# A nanobody against a clostridial MmcQ/YjbR family protein

The surface covered by this nanobody lay mostly on the C-terminal helical region of its target, an MmcQ/YjbR family DNA-binding protein from Clostridia. It offered aromatic and aliphatic side chains bordered by charged ones, with a loop from near the N-terminus alongside.

Target sequence: MTVDEIKKYCIDKPMTTEEYPFGDIPICYKLNGKIFAQLYPKSDRYMITLKCSPQEGEFYRTAFPSIVVRGYHCPPVQQPYWNTVYLDNFPDNELKVMIDMAYDLVFKSFSKKVQEKLLKTIGNI

Starting nanobody: QLQLVESGGGLVQAGGSMRLSCAASRNIRNYLMGWHRQAPGKQRELVAKIFLSAALYADSVKGRFTISRDNTKNTVYLQMNSLKVEDTAVYYCAAKRNSDKEAYWGQGTQVTVSS

Every structure and outcome here came from computational prediction, and none was measured at the bench. Residues are numbered sequentially along each chain, without an antibody numbering scheme. Each variant carried one change and was compared with the parent sequence, meaning the best design up to that point.

## CDR2 on the helices and CDR3 on the loop

The first variant, A54L in CDR2, was predicted to be deleterious. The binder's alanine had rested against target F107 and Q115, whereas with leucine the complex could not be modelled with confidence. Leucine's shape may have fitted this spot poorly, but there were no reliable new contacts to show why.

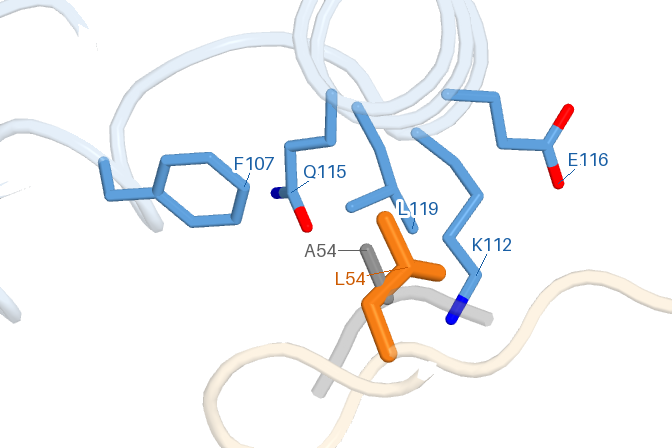
Binder change A54L near target F107, Q115 and L119, with the old side chain in gray, the new one in orange and target residues in blue. In every panel, a dashed line is a polar contact in that particular model; some don't hold up in repeat predictions, and the text doesn't count them.

A54V, at the same position, was predicted to be neutral. Valine kept the contacts with target F107 and Q115 and reached E116 and L119, while binder L56 also met target E116. Touching more of the target brought no evident advantage, and the parent sequence kept alanine.

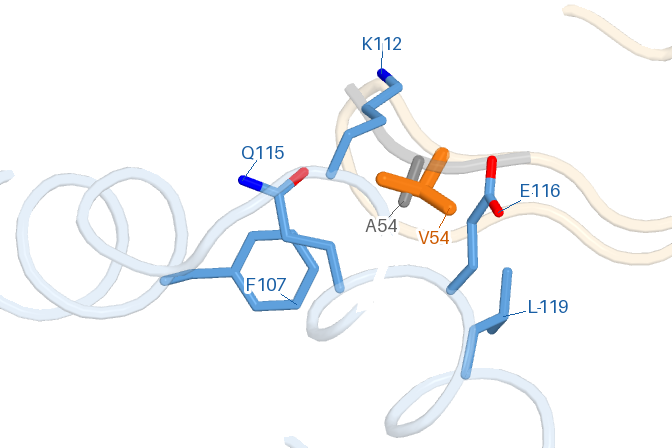
Binder change A54V beside target F107, Q115, E116 and L119.

In CDR3, N98G was expected to hurt. The asparagine had hydrogen-bonded to the backbone of target I11, made a backbone-to-backbone hydrogen bond with D12, and lain against D12, K13 and P14. The glycine variant had no dependable placement on the target. Glycine removes the side chain and loosens the backbone, and either effect could have been responsible.

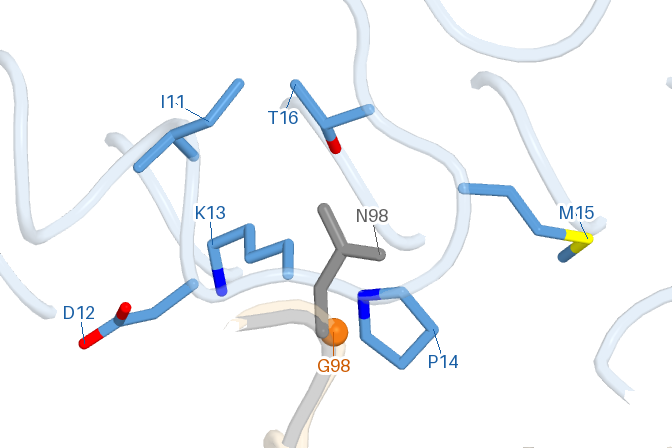
Binder change N98G with target I11, D12, K13 and P14.

N98V left the modelled interface about as good as before and was not kept. Valine touched only target P14. Binder S99 lost its hydrogen bond to target D12, and binder L56 gained contact with target E116. The asparagine's hydrogen bonds therefore seemed dispensable, provided that a side chain still covered the proline.

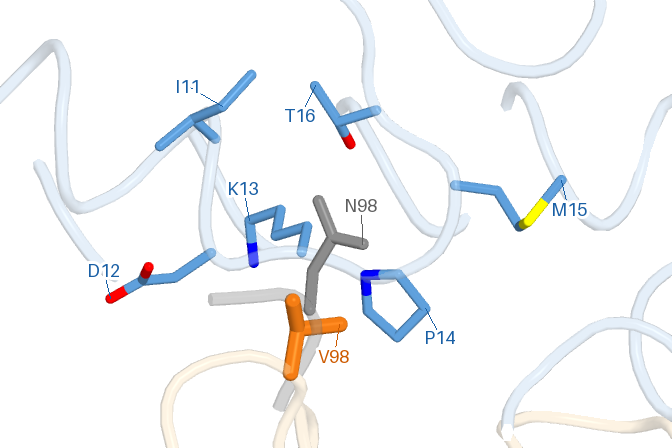
Binder change N98V with target D12, K13, P14 and M15.

Back in CDR2, S53G was computed to make no appreciable difference. The serine had only grazed target F107 and Q115, and glycine made no consistent contact, so there was probably little to lose. The starting design remained the parent sequence.

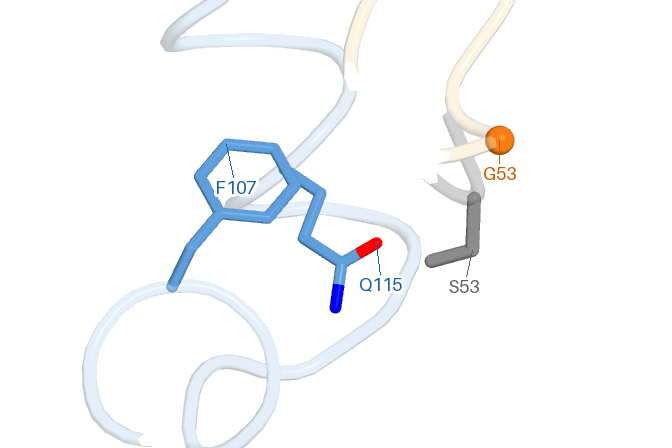
Binder change S53G near target F107 and Q115.

## The target's aspartates and neighboring aromatic residues

R29H, in CDR1, was predicted to strengthen binding and was carried forward. Arginine had formed salt bridges with target D100 and D104. Histidine stayed against D100 and hydrogen-bonded to D104, and binder F51 gained contact with target I122. A compact polar ring may suit this acidic patch better than a long, flexible cation. Salt bridges at a protein surface often contribute less than one might expect, because the charges must give up water and mobility to pair.

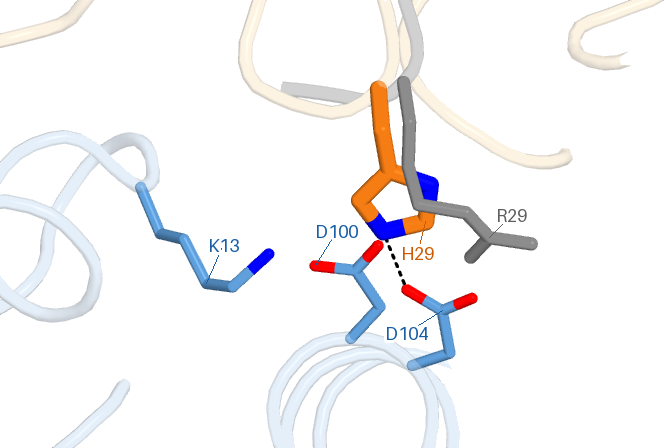
Binder change R29H among target K13, D100 and D104.

With L52V in CDR2, the modelled interface improved, and valine joined H29 in the parent sequence. Leucine had contacted target Y103, D104 and F107. Valine kept D104 and F107 and exchanged Y103 for K108, while binder A103 came against target I125. The shorter, beta-branched side chain may have let CDR2 sit more comfortably on the helix.

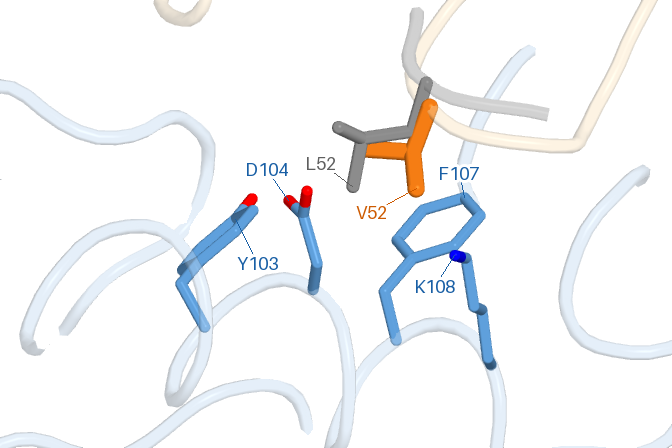
Binder change L52V with target Y103, D104, F107 and K108.

## The target's C-terminal tail and helical face

The CDR1 change L32V was predicted to be neutral. Leucine had touched target I122 and I125, and valine added L119. Binder K49 gained a hydrogen bond to the backbone of target I122 and contact with I125, and the backbone of binder S53 hydrogen-bonded to target K112. Binder A103, however, left target I125. These rearrangements gave no net benefit, so the parent sequence retained leucine.

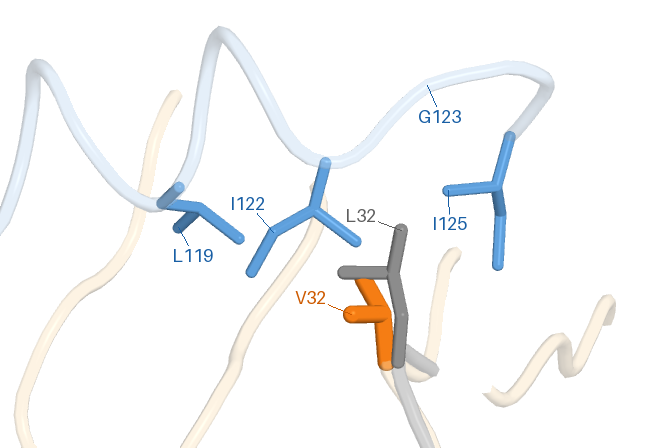
Binder change L32V beside target L119, I122, G123 and I125.

V52H was computed to be unfavorable. Histidine still met target D104 and F107, but both it and binder S53 were out of contact with target K108. Binder F51 lost target I122, and binder A94 lost target I125. Although binder N30 and R97 gained packing on target K13 and D12 respectively, R97 also sat near the like charge of target K8. A larger, more polar ring at position 52 plausibly shifted the binder away from its hydrophobic contacts.

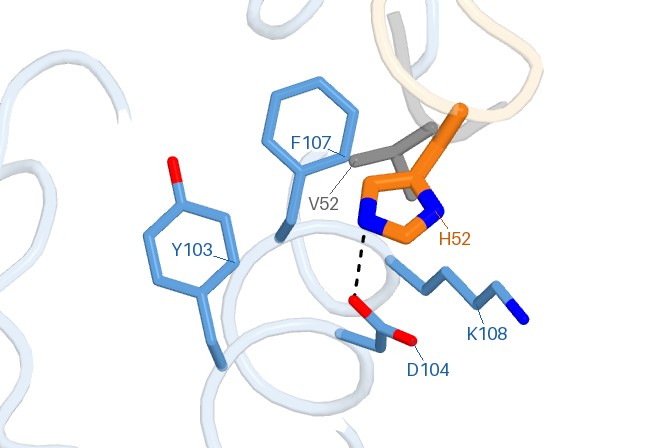
Binder change V52H with target Y103, D104, F107 and K108.

G34M, at the end of CDR1, was predicted to weaken binding. Glycine had been at the edge of contact with target I125, and methionine found no stable partner on the target. Binder L32 and A94 both lost target I125. New hydrogen bonds from binder N30 and K49 to the backbones of target Y9 and I122 did not compensate. The added bulk may have disturbed the surface on which the target's last residue rested.

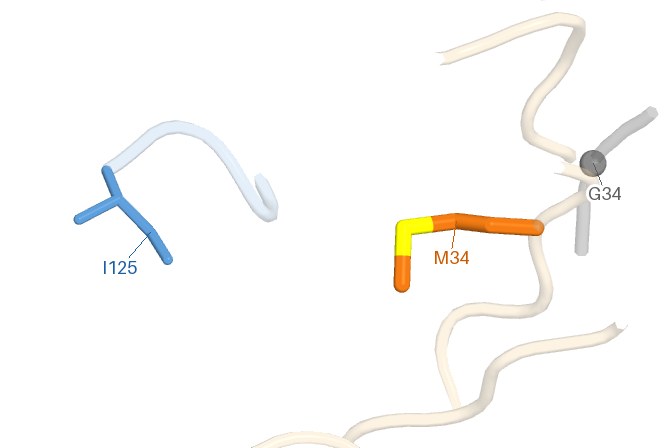
Binder change G34M near target I125.

A54I was expected neither to help nor to hurt, and alanine stayed. In this parent sequence, alanine touched target F107, Q115 and L119, while isoleucine touched F107, Q115 and E116. Binder H29 and N30 gained contacts, but binder L56 lost target K120 and binder A103 lost target I125. Since valine and isoleucine were tolerated and leucine was not, branching may have mattered more than size, although isoleucine was tested in a different parent sequence.

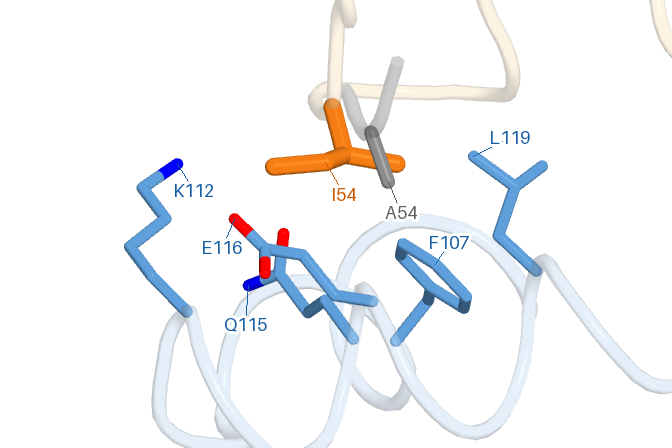
Binder change A54I beside target F107, Q115, E116 and L119.

With L56Y, farther along CDR2, the modelled interface deteriorated. Leucine had spanned target E116, L119 and K120, whereas tyrosine kept only L119. Glutamate and lysine have nonpolar stems that an aliphatic side chain can lie against, and the flat, rigid ring probably matched that surface less well.

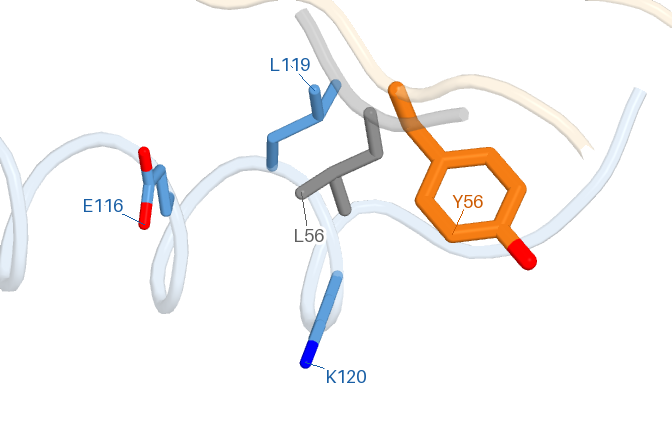
Binder change L56Y with target E116, L119 and K120.

A94L, at the base of CDR3, was predicted to be deleterious. Leucine contacted target I125 as alanine had, but binder A103 lost that residue and binder A54 lost target L119. Binder R97 also came close to the positive charge of target K8. As at position 34, extra volume near the target's tail appeared to cost neighboring contacts.

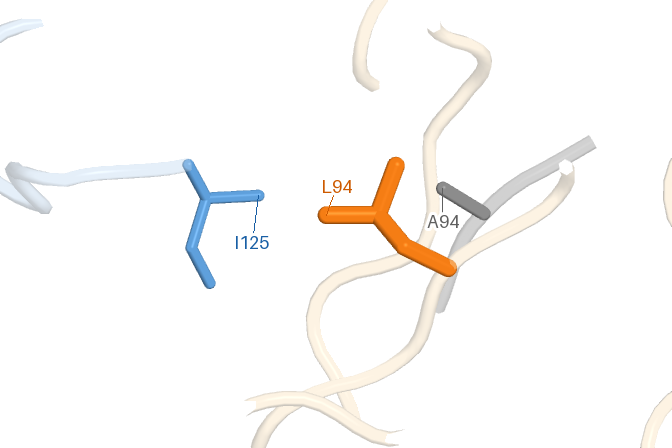
Binder change A94L near target I125.

## CDR1 and CDR3 across the aspartates, loop and tail

H29K was computed to be strongly unfavorable. Histidine had packed against target D100 and D104 and hydrogen-bonded to D104. Lysine formed a salt bridge with D100 but no longer engaged D104. Binder V52 and S53 lost target K108, binder A54 lost target Q115, and binder R97 touched target D12 while approaching K8. Together with the arginine result, this suggested that histidine's shape and hydrogen-bond geometry mattered more here than a positive charge.

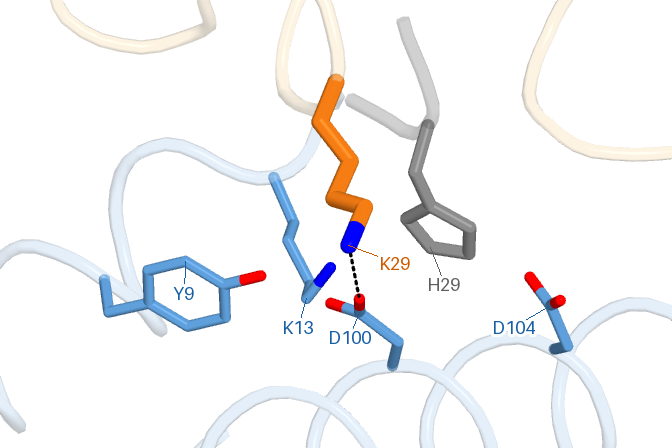
Binder change H29K among target Y9, K13, D100 and D104.

N98Y was predicted to be beneficial and entered the parent sequence. Asparagine had hydrogen-bonded to the backbone of target I11 and touched K13 and P14. Tyrosine instead lay against P14, M15 and I122. Binder H29 gained contact with target K13 and Y103 and a hydrogen bond to the backbone of D100, while binder A103 lost target I125. The ring probably helped by bridging nonpolar groups on the target's loop and C-terminal region, which valine had not done.

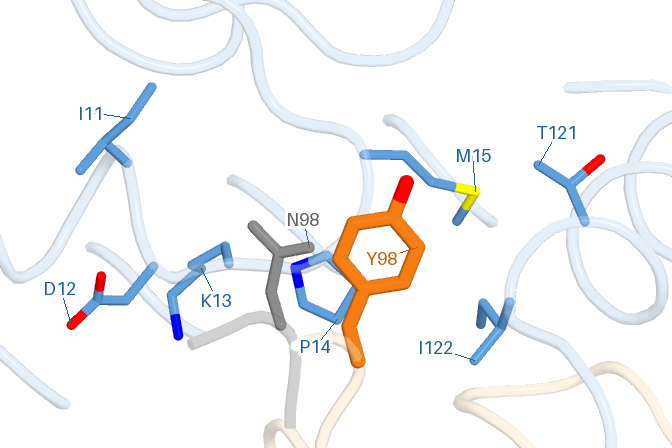
Binder change N98Y with target I11, K13, P14, M15 and I122.

L32V, now made in the parent sequence containing H29, V52 and Y98, was expected to help and was kept. Valine retained leucine's contacts with target I122 and I125 and added L119 and G123. Binder N30 gained a hydrogen bond to the backbone of target D12. Binder H29 gave up target Y103 and its bond to the D100 backbone, and binder A94 left target I125. The same change had been neutral when position 98 was asparagine, so its benefit depended on the tyrosine, perhaps because both side chains met target I122.

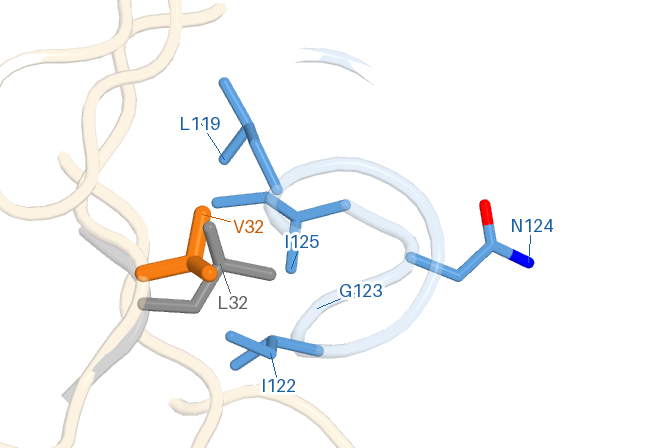
Binder change L32V with target L119, I122, G123, N124 and I125.

## The interface as a whole

The best design combined R29H, L32V, L52V and N98Y. Its interface was modelled with confidence and was predicted to be far more favorable than that of the starting design.

Final nanobody: QLQLVESGGGLVQAGGSMRLSCAASRNIHNYVMGWHRQAPGKQRELVAKIFVSAALYADSVKGRFTISRDNTKNTVYLQMNSLKVEDTAVYYCAAKRYSDKEAYWGQGTQVTVSS

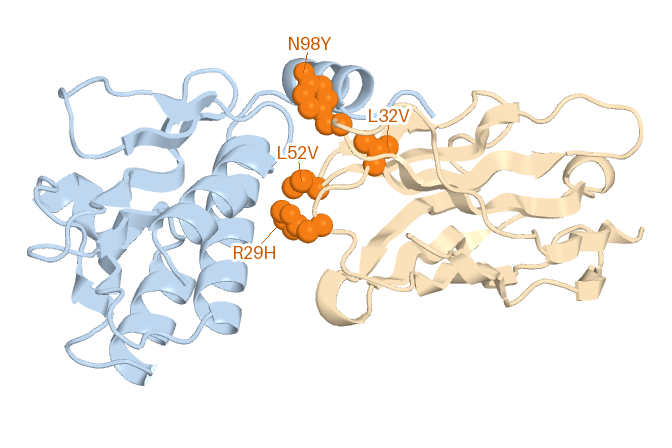
The whole final complex, with the target in pale blue, the binder in pale orange and the side chains that differ from the start as orange spheres.

Against this target, the predictions favored a nonpolar center built mostly from compact side chains. Binder V52 and A54 flanked target F107, binder L56 lay across target E116, L119 and K120, and binder V32 met the target's tail. Binder F51 contacted target P14, Y103, F107 and I122, although its contribution was never tested by a change.

Around that center, the predictions favored histidine at binder position 29, hydrogen-bonding to target D104, and tyrosine at position 98, linking target P14 and M15 to I122. Valine was preferred at position 32 only once that tyrosine was present. Position 54 accepted alanine or a beta-branched residue, and position 53 tolerated glycine in the starting design.

The binder choices that the predictions disfavored were a long cation at 29, especially lysine, as well as histidine at 52, leucine at 54, tyrosine at 56 and glycine at 98. They also favored keeping positions 34 and 94 small, probably to leave room for target I125.